Designing a minibinder against a PilZ domain-containing protein from Eubacteriales

Target sequence: MDTNEEKRRIARAGYRIKGQAKYRDKFFKGEIINFSLTGFLFSSDAVIDVCEGEKLIILFQWDQEIRDMVSEITCTVIRKVKNILGLKFDVIDYDTLMYLKEKLIDITGDENKINDAFIQFIIGNKG

Starting binder: MIEVEAVIAELKSKDGIYYFVIAYYKKGDKWIPLKDYHLIKVDNEDEKLSEEEKEKLKKEMKEKAIELLKQ

This is the structural model for those sequences.
Amino acid sequence: MDTNEEKRRIARAGYRIKGQAKYRDKFFKGEIINFSLTGFLFSSDAVIDVCEGEKLIILFQWDQEIRDMVSEITCTVIRKVKNILGLKFDVIDYDTLMYLKEKLIDITGDENKINDAFIQFIIGNKG
Amino acid sequence: MIEVEAVIAELKSKDGIYYFVIAYYKKGDKWIPLKDYHLIKVDNEDEKLSEEEKEKLKKEMKEKAIELLKQ
Repeated sequence: MDTNEEKRRIARAGYRIKGQAKYRDKFFKGEIINFSLTGFLFSSDAVIDVCEGEKLIILFQWDQEIRDMVSEITCTVIRKVKNILGLKFDVIDYDTLMYLKEKLIDITGDENKINDAFIQFIIGNKG
Repeated sequence: MIEVEAVIAELKSKDGIYYFVIAYYKKGDKWIPLKDYHLIKVDNEDEKLSEEEKEKLKKEMKEKAIELLKQ
């Protein structure tokens, strides 16, 4: 694998956002420690009794520049290592998705790559 | 012969419902999306696109894609 393949992966940001996971009517505090257009890496304060393949909801607020916005994303757990969950987005609203896209463009500086990933995400979730 | 397909994605928002209409074409054994998509917003749930309206939009998008690809 060469350096061009690494640059062509979905961009990820090491941008910590406080949030909660909702699972079976219980809430678990934690942080989003990495994100892409397709998923989150979520670190919970306490171990969540969830298995790979199960669904949960991540609730979070962006930084102080996004007022009155609590975002909710329904996710599938694709990997679990202790407190750390790898999450894939199942249900995401337009506002959250477009903000994620803008943030990833700002962080990576590569609008074309992020736009290509965005189109692939839309096709993959509806095709 | 130009082979095209279209998809439409529906995403909810606080100010309405957004639809992304994306065309893609076949090149060899692969389907390649066009970079330009059509974005449609309706203001409220009462104005959601019906399945018939969605099919019309996909058909129009495919026709536009074919026209662009002939150039």

All structures and outcomes described here are computed predictions, not experimental measurements.

1. L11R changes a leucine on the binder's first strand that rests against target Y94 and L97. The mutation is predicted to improve binding, and the design becomes the current lead. The arginine keeps Y94, gives up L97, and hydrogen bonds to the target backbone at I92, N125 and K126. Its reach to these polar groups probably outweighs the lost hydrophobic contact.

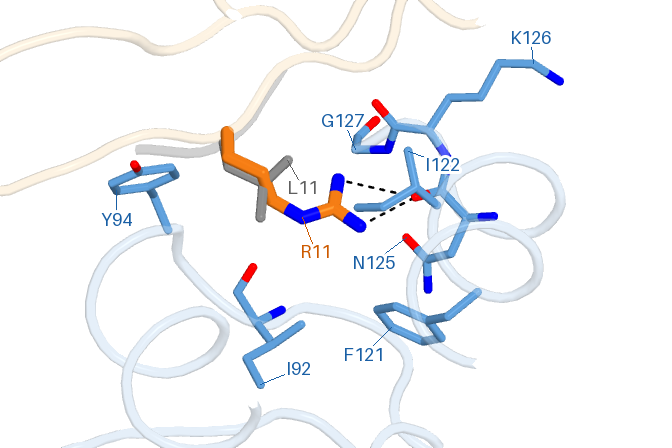
L11R with target I92, Y94, N125 and K126 among its neighbors; in the close-ups, the old side chain is gray, the new one orange and the target blue. The close-ups each come from a single predicted structure, whose polar contacts are dashed; the text counts only contacts that most of the models share.

2. F20Y+I22L+L34M alters the second strand and a loop. Binder F20 lies against target Y94, F118 and I122, binder I22 against I119, I122 and I123, and binder L34 only grazes I119. The combination is predicted to impair binding severely, and the model cannot place the binder reliably. An added hydroxyl or altered branching may fit this hydrophobic surface poorly, but no single mutation can be blamed.

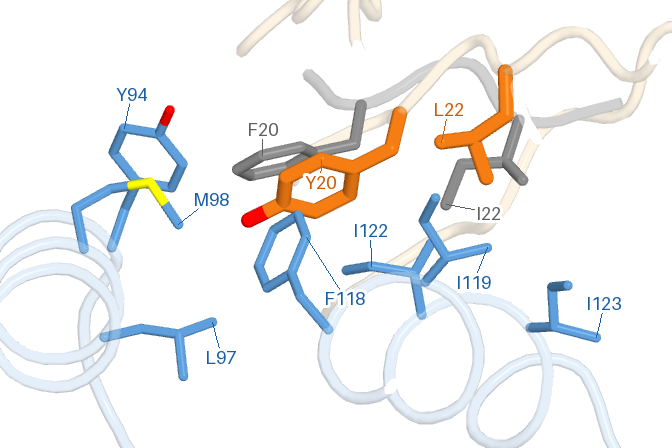
F20Y and I22L beside target Y94, F118, I119, I122 and I123.

3. R11F+S13G+I22V replaces the arginine that bonds to the target backbone, a serine that touches target Y94 and hydrogen bonds to D95, and the isoleucine over target I119, I122 and I123. Predicted binding improves, so all three mutations carry forward. Binder F11 sits among target I92, Y94, L97, F121, I122 and N125, while binder V22 keeps the isoleucine's partners. Binder G13 makes little contact, but its neighbor K14 now also lies against target D95. An aromatic ring filling a largely hydrophobic pocket is a plausible explanation, though this design does not isolate it.

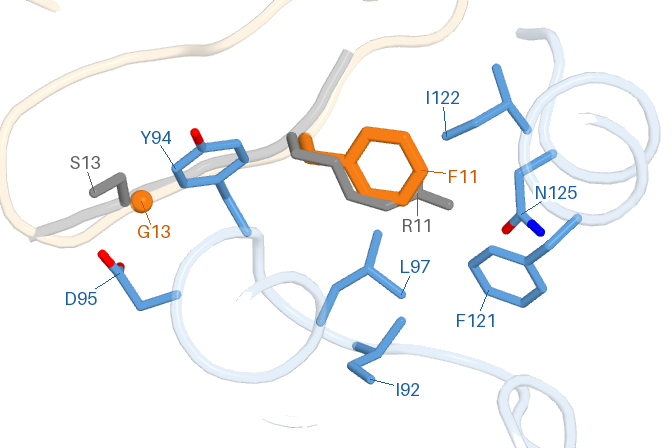
R11F and S13G with target I92, Y94, D95, L97, F121, I122 and N125.

4. G13L puts a branched side chain where the binder's glycine just brushes target Y94 and D95. Predicted binding falls sharply, with no dependable docking, and the current lead stands. Serine and glycine are both accommodated here, so the strand probably runs too close to the target to admit leucine.

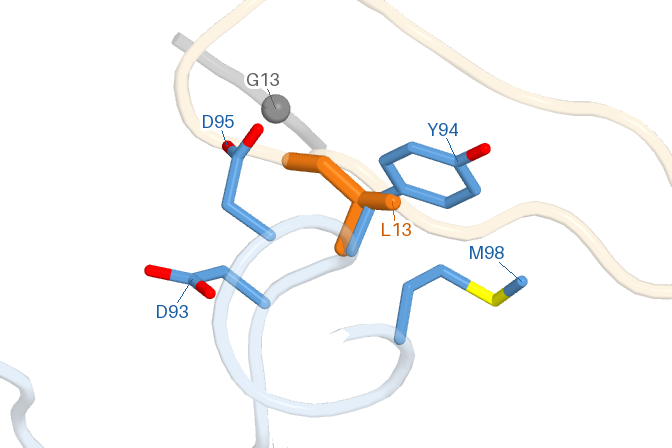
G13L laid onto the earlier design's pose, near target D93, Y94, D95 and M98.

5. F11W enlarges the binder ring that sits in the pocket around target Y94, L97 and F121. This is predicted to impair binding greatly and is not kept. Tryptophan retains most of the pocket contacts and hydrogen bonds to the backbone of target I122, but loses Y94. Leucine, arginine and phenylalanine all touch that tyrosine, so the rigid double ring may be unable to settle as they do.

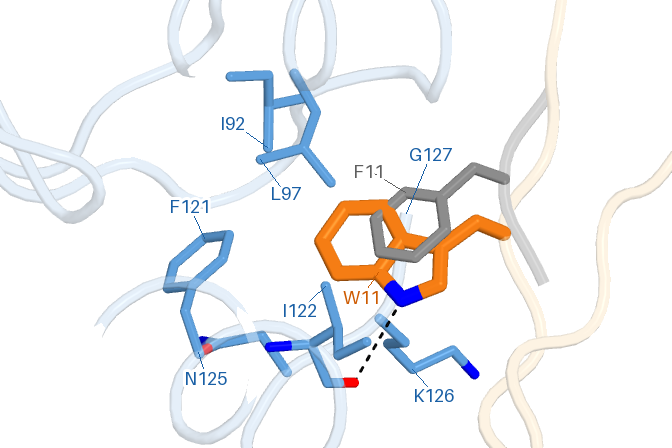
F11W with target I92, L97, F121, I122 and N125.

6. K14R+Y24L changes a binder loop lysine that touches target D95 and bonds to it through the backbone, and a second-strand tyrosine resting on target I123. The pair is predicted to improve binding and becomes the current lead. Binder R14 keeps both interactions with D95 and also reaches target M69, while binder L24 still covers I123. The added contact may be what helps, although the leucine could contribute too.

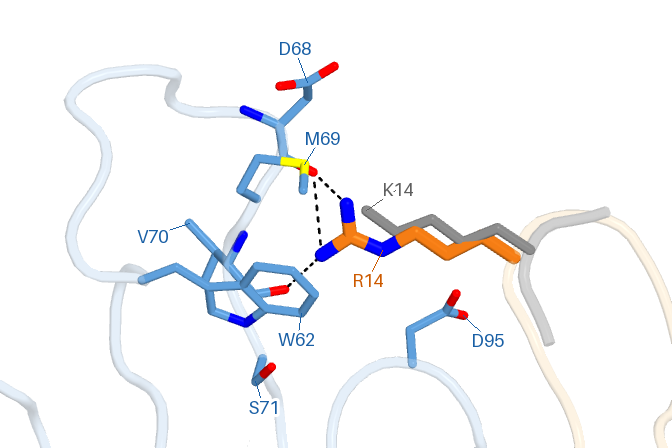
K14R with target M69, D95 and neighboring residues.

7. I8L+A9L acts on the first strand, where binder I8 shares a backbone hydrogen bond with target G127 and binder A9 touches target N125. The result is a large predicted loss of binding, and both mutations are dropped. The backbone bond survives, and binder L9 contacts target F121, I122, N125 and K126. However, the binder shifts: its F11 loses target I122 and N125, and its V22 loses I123. The leucine seems to gain its contacts at the expense of better ones.

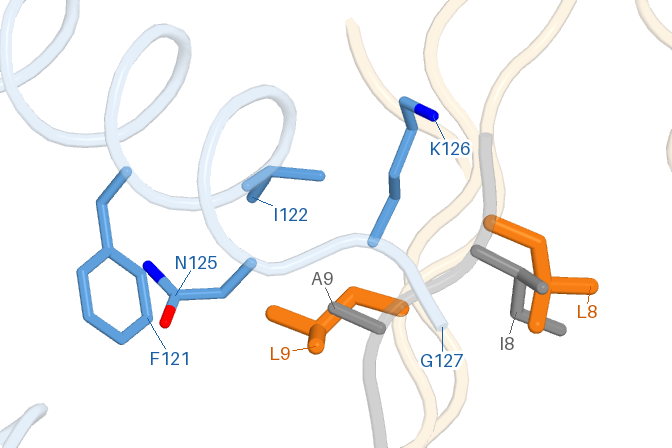
A9L and I8L beside target F121, I122, N125, K126 and G127.

8. K35L+L39W replaces a binder loop lysine that forms a salt bridge with target D116 and a fourth-strand leucine that touches target Y94. Binding is predicted to be much weaker, leaving the current lead in place. Binder L35 finds no stable partner, while W39 spreads over target Y94, M98 and F118. The binder moves, and its I8, A9 and F11 lose target G127, N125 and F121, respectively. The missing charge, the added bulk or both could be responsible.

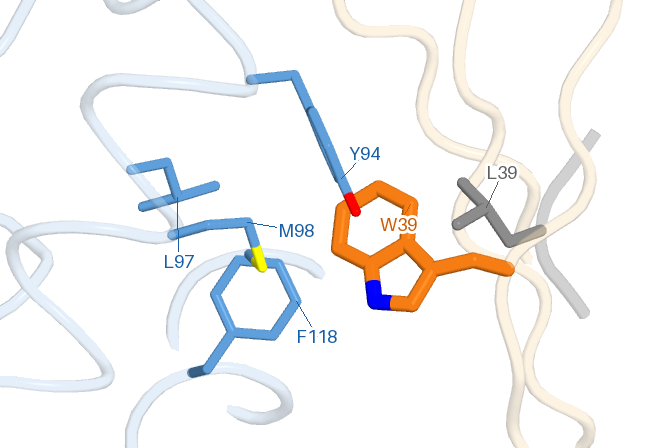
L39W with target Y94, L97, M98 and F118.

9. F11Q+L39V makes the binder's pocket residue polar and shortens the leucine beside target Y94. The model predicts that binding is strongly impaired, so neither is retained. Binder Q11 touches only target Y94 and L97, and V39 has no lasting contact. Binder V7, A9 and V22 also lose partners. Glutamine probably offers neither the hydrophobic surface of phenylalanine nor the reach of arginine, though the valine may share the blame.

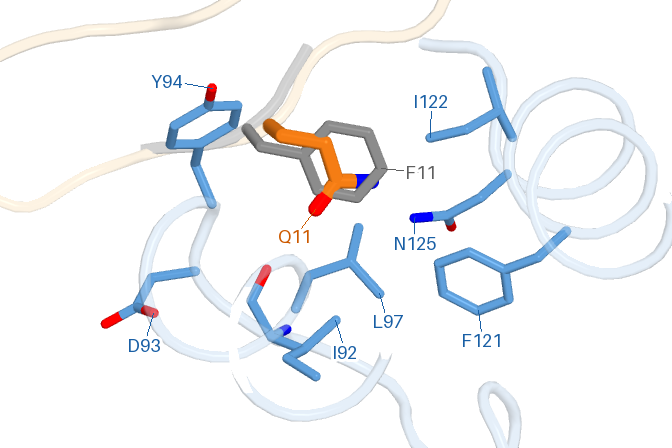
F11Q with target I92, Y94, L97, F121, I122 and N125.

10. I8Y+K12W+Y18L changes binder I8 and K12, whose backbones bond to target G127 and Y94, and binder Y18, whose side chain lies against Y94. Predicted binding deteriorates badly, no trustworthy complex emerges, and the design is set aside. The new aromatics might disturb the backbone bonds, or leucine might cover Y94 poorly, but these effects cannot be separated.

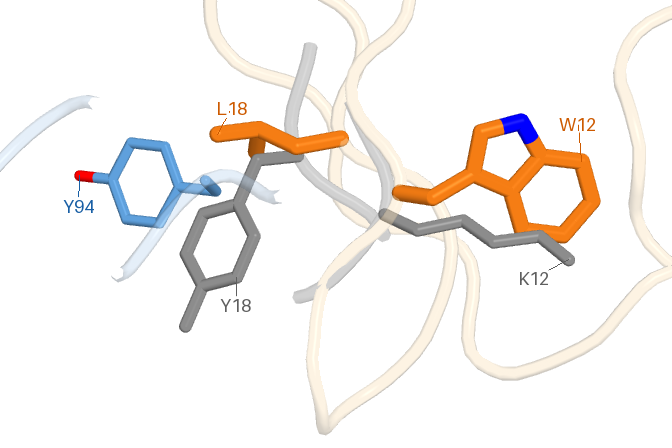
K12W and Y18L beside target Y94.

11. A9R lengthens the binder alanine that touches target N125. Predicted binding is essentially unchanged, and the current lead keeps its alanine. The arginine lies against target I122 and hydrogen bonds to the backbone of F121 and I122, while binder E5, L24 and W31 pick up target K126. These gains apparently balance the loss of binder I8's bond to target G127 and binder F11's contact with target N125.

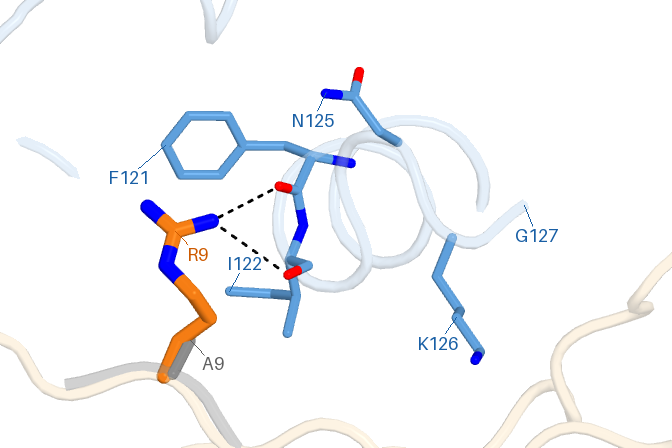
A9R with target F121, I122, N125, K126 and G127.

12. Y18F removes the hydroxyl from a binder ring resting against target Y94. It makes no appreciable difference to predicted binding and is not adopted. Phenylalanine keeps the contact, which suggests that the hydroxyl adds little.

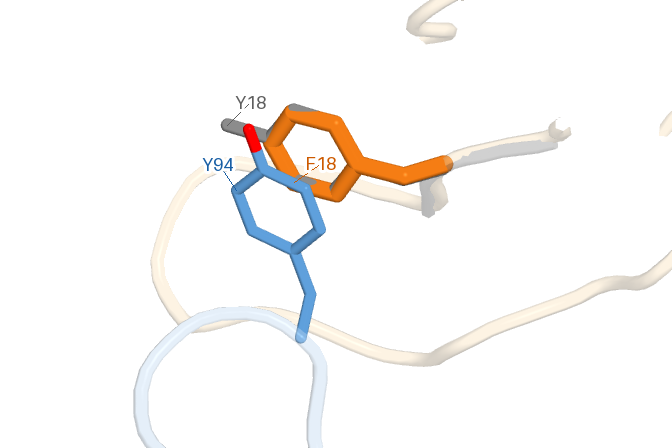
Y18F beside target Y94.

13. K12E+G13A+K35R reverses the charge of the binder residue whose backbone bonds to target Y94, adds a methyl next to target Y94 and D95, and swaps the lysine paired with target D116. Together they are predicted to impair binding heavily, with no reliable placement, and are discarded. The glutamate might be repelled by target D93 and D95. Alanine could crowd the interface, although serine fitted there in earlier designs, so the cause remains open.

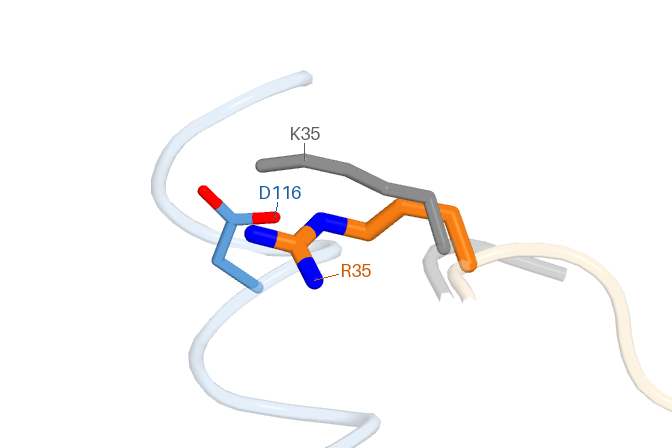
K35R laid onto the earlier design's pose, beside target D116.

14. F11L+L24A+L34K restores the binder's original pocket leucine, trims the residue over target I123, and adds a charge at the loop position that grazes target I119. Predicted binding drops steeply, and the current lead is retained. Binder L11 touches only target Y94, A24 scarcely reaches I123, and K34 stays peripheral. Binder P33 gains target Q120, while binder A9 loses target N125. Reduced hydrophobic coverage at positions 11 and 24 is the likeliest cause.

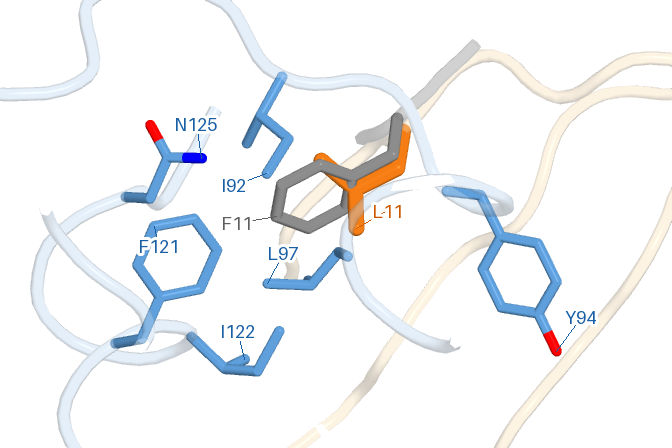
F11L with target I92, Y94, L97, F121, I122 and N125.

15. I8V+A9K again changes the binder residues that meet target G127 and N125. Binding is predicted to stay about the same, so the current lead is unchanged. Binder K9 touches target I122 and binder L24 gains target K126, but the bond to G127 and binder F11's contact with N125 disappear. As with arginine, a flexible, charged side chain at position 9 seems to allow an even trade.

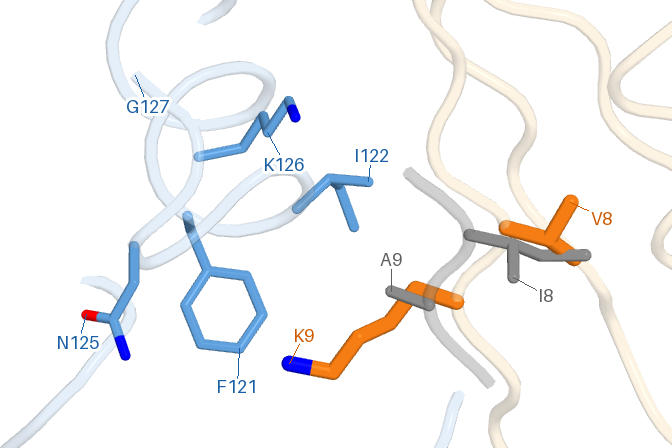
A9K and I8V with target F121, I122, N125, K126 and G127.

16. I8T+R14K+Y18F changes the binder isoleucine bonded to target G127, the arginine touching target M69 and D95, and the tyrosine against target Y94. The design is predicted to impair binding and is not carried forward. The backbone bonds and the ring contact persist, but binder K14 no longer lies against M69 or D95. Since Y18F alone is neutral, the loss probably comes from the lysine, the threonine or both.

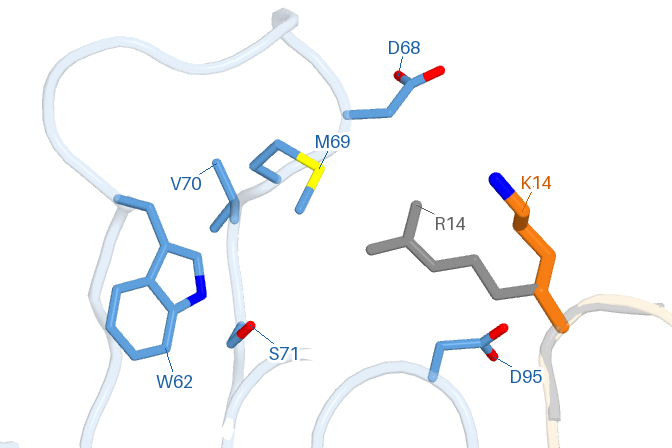
R14K with target M69, D95 and neighboring residues.

The best design overall is design 6, which carries L11F+S13G+K14R+I22V+Y24L relative to the start. It is predicted to bind much better than the starting binder, and its interface is modelled with confidence.

Final binder: MIEVEAVIAEFKGRDGIYYFVVALYKKGDKWIPLKDYHLIKVDNEDEKLSEEEKEKLKKEMKEKAIELLKQ

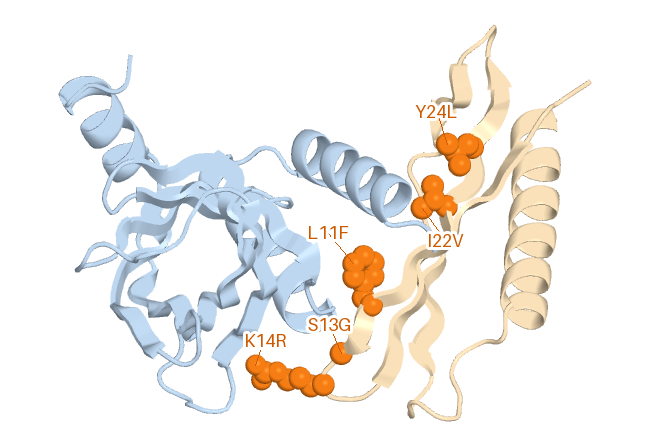
The final complex, with the target pale blue, the binder pale orange and the side chains that differ from the start as orange spheres.

The predictions favor a binder that covers the target's hydrophobic helical surface, from Y94 and L97 to F118, I119, F121, I122 and I123. Phenylalanine at binder position 11 fills the central pocket, whereas tryptophan fits poorly and designs with leucine or glutamine fare worse. Around it, the best design uses aromatics at 18, 20 and 37 and nonpolar side chains at 7, 22, 24, 33 and 39. Either tyrosine or phenylalanine serves at 18.

At the edges, the predictions favor a very small residue at binder position 13, arginine at 14 facing target M69 and D95, and lysine at 35 paired with target D116. The backbone of binder K12 holds target Y94, while the bond from binder I8 to target G127 can be traded for other contacts. Position 9 accepts alanine, arginine or lysine. The main thing to avoid is extra hydrophobic bulk at 13, and possibly at 9 and 39, where designs with larger side chains gain local contacts but shift the binder and loosen F11's hold on the pocket.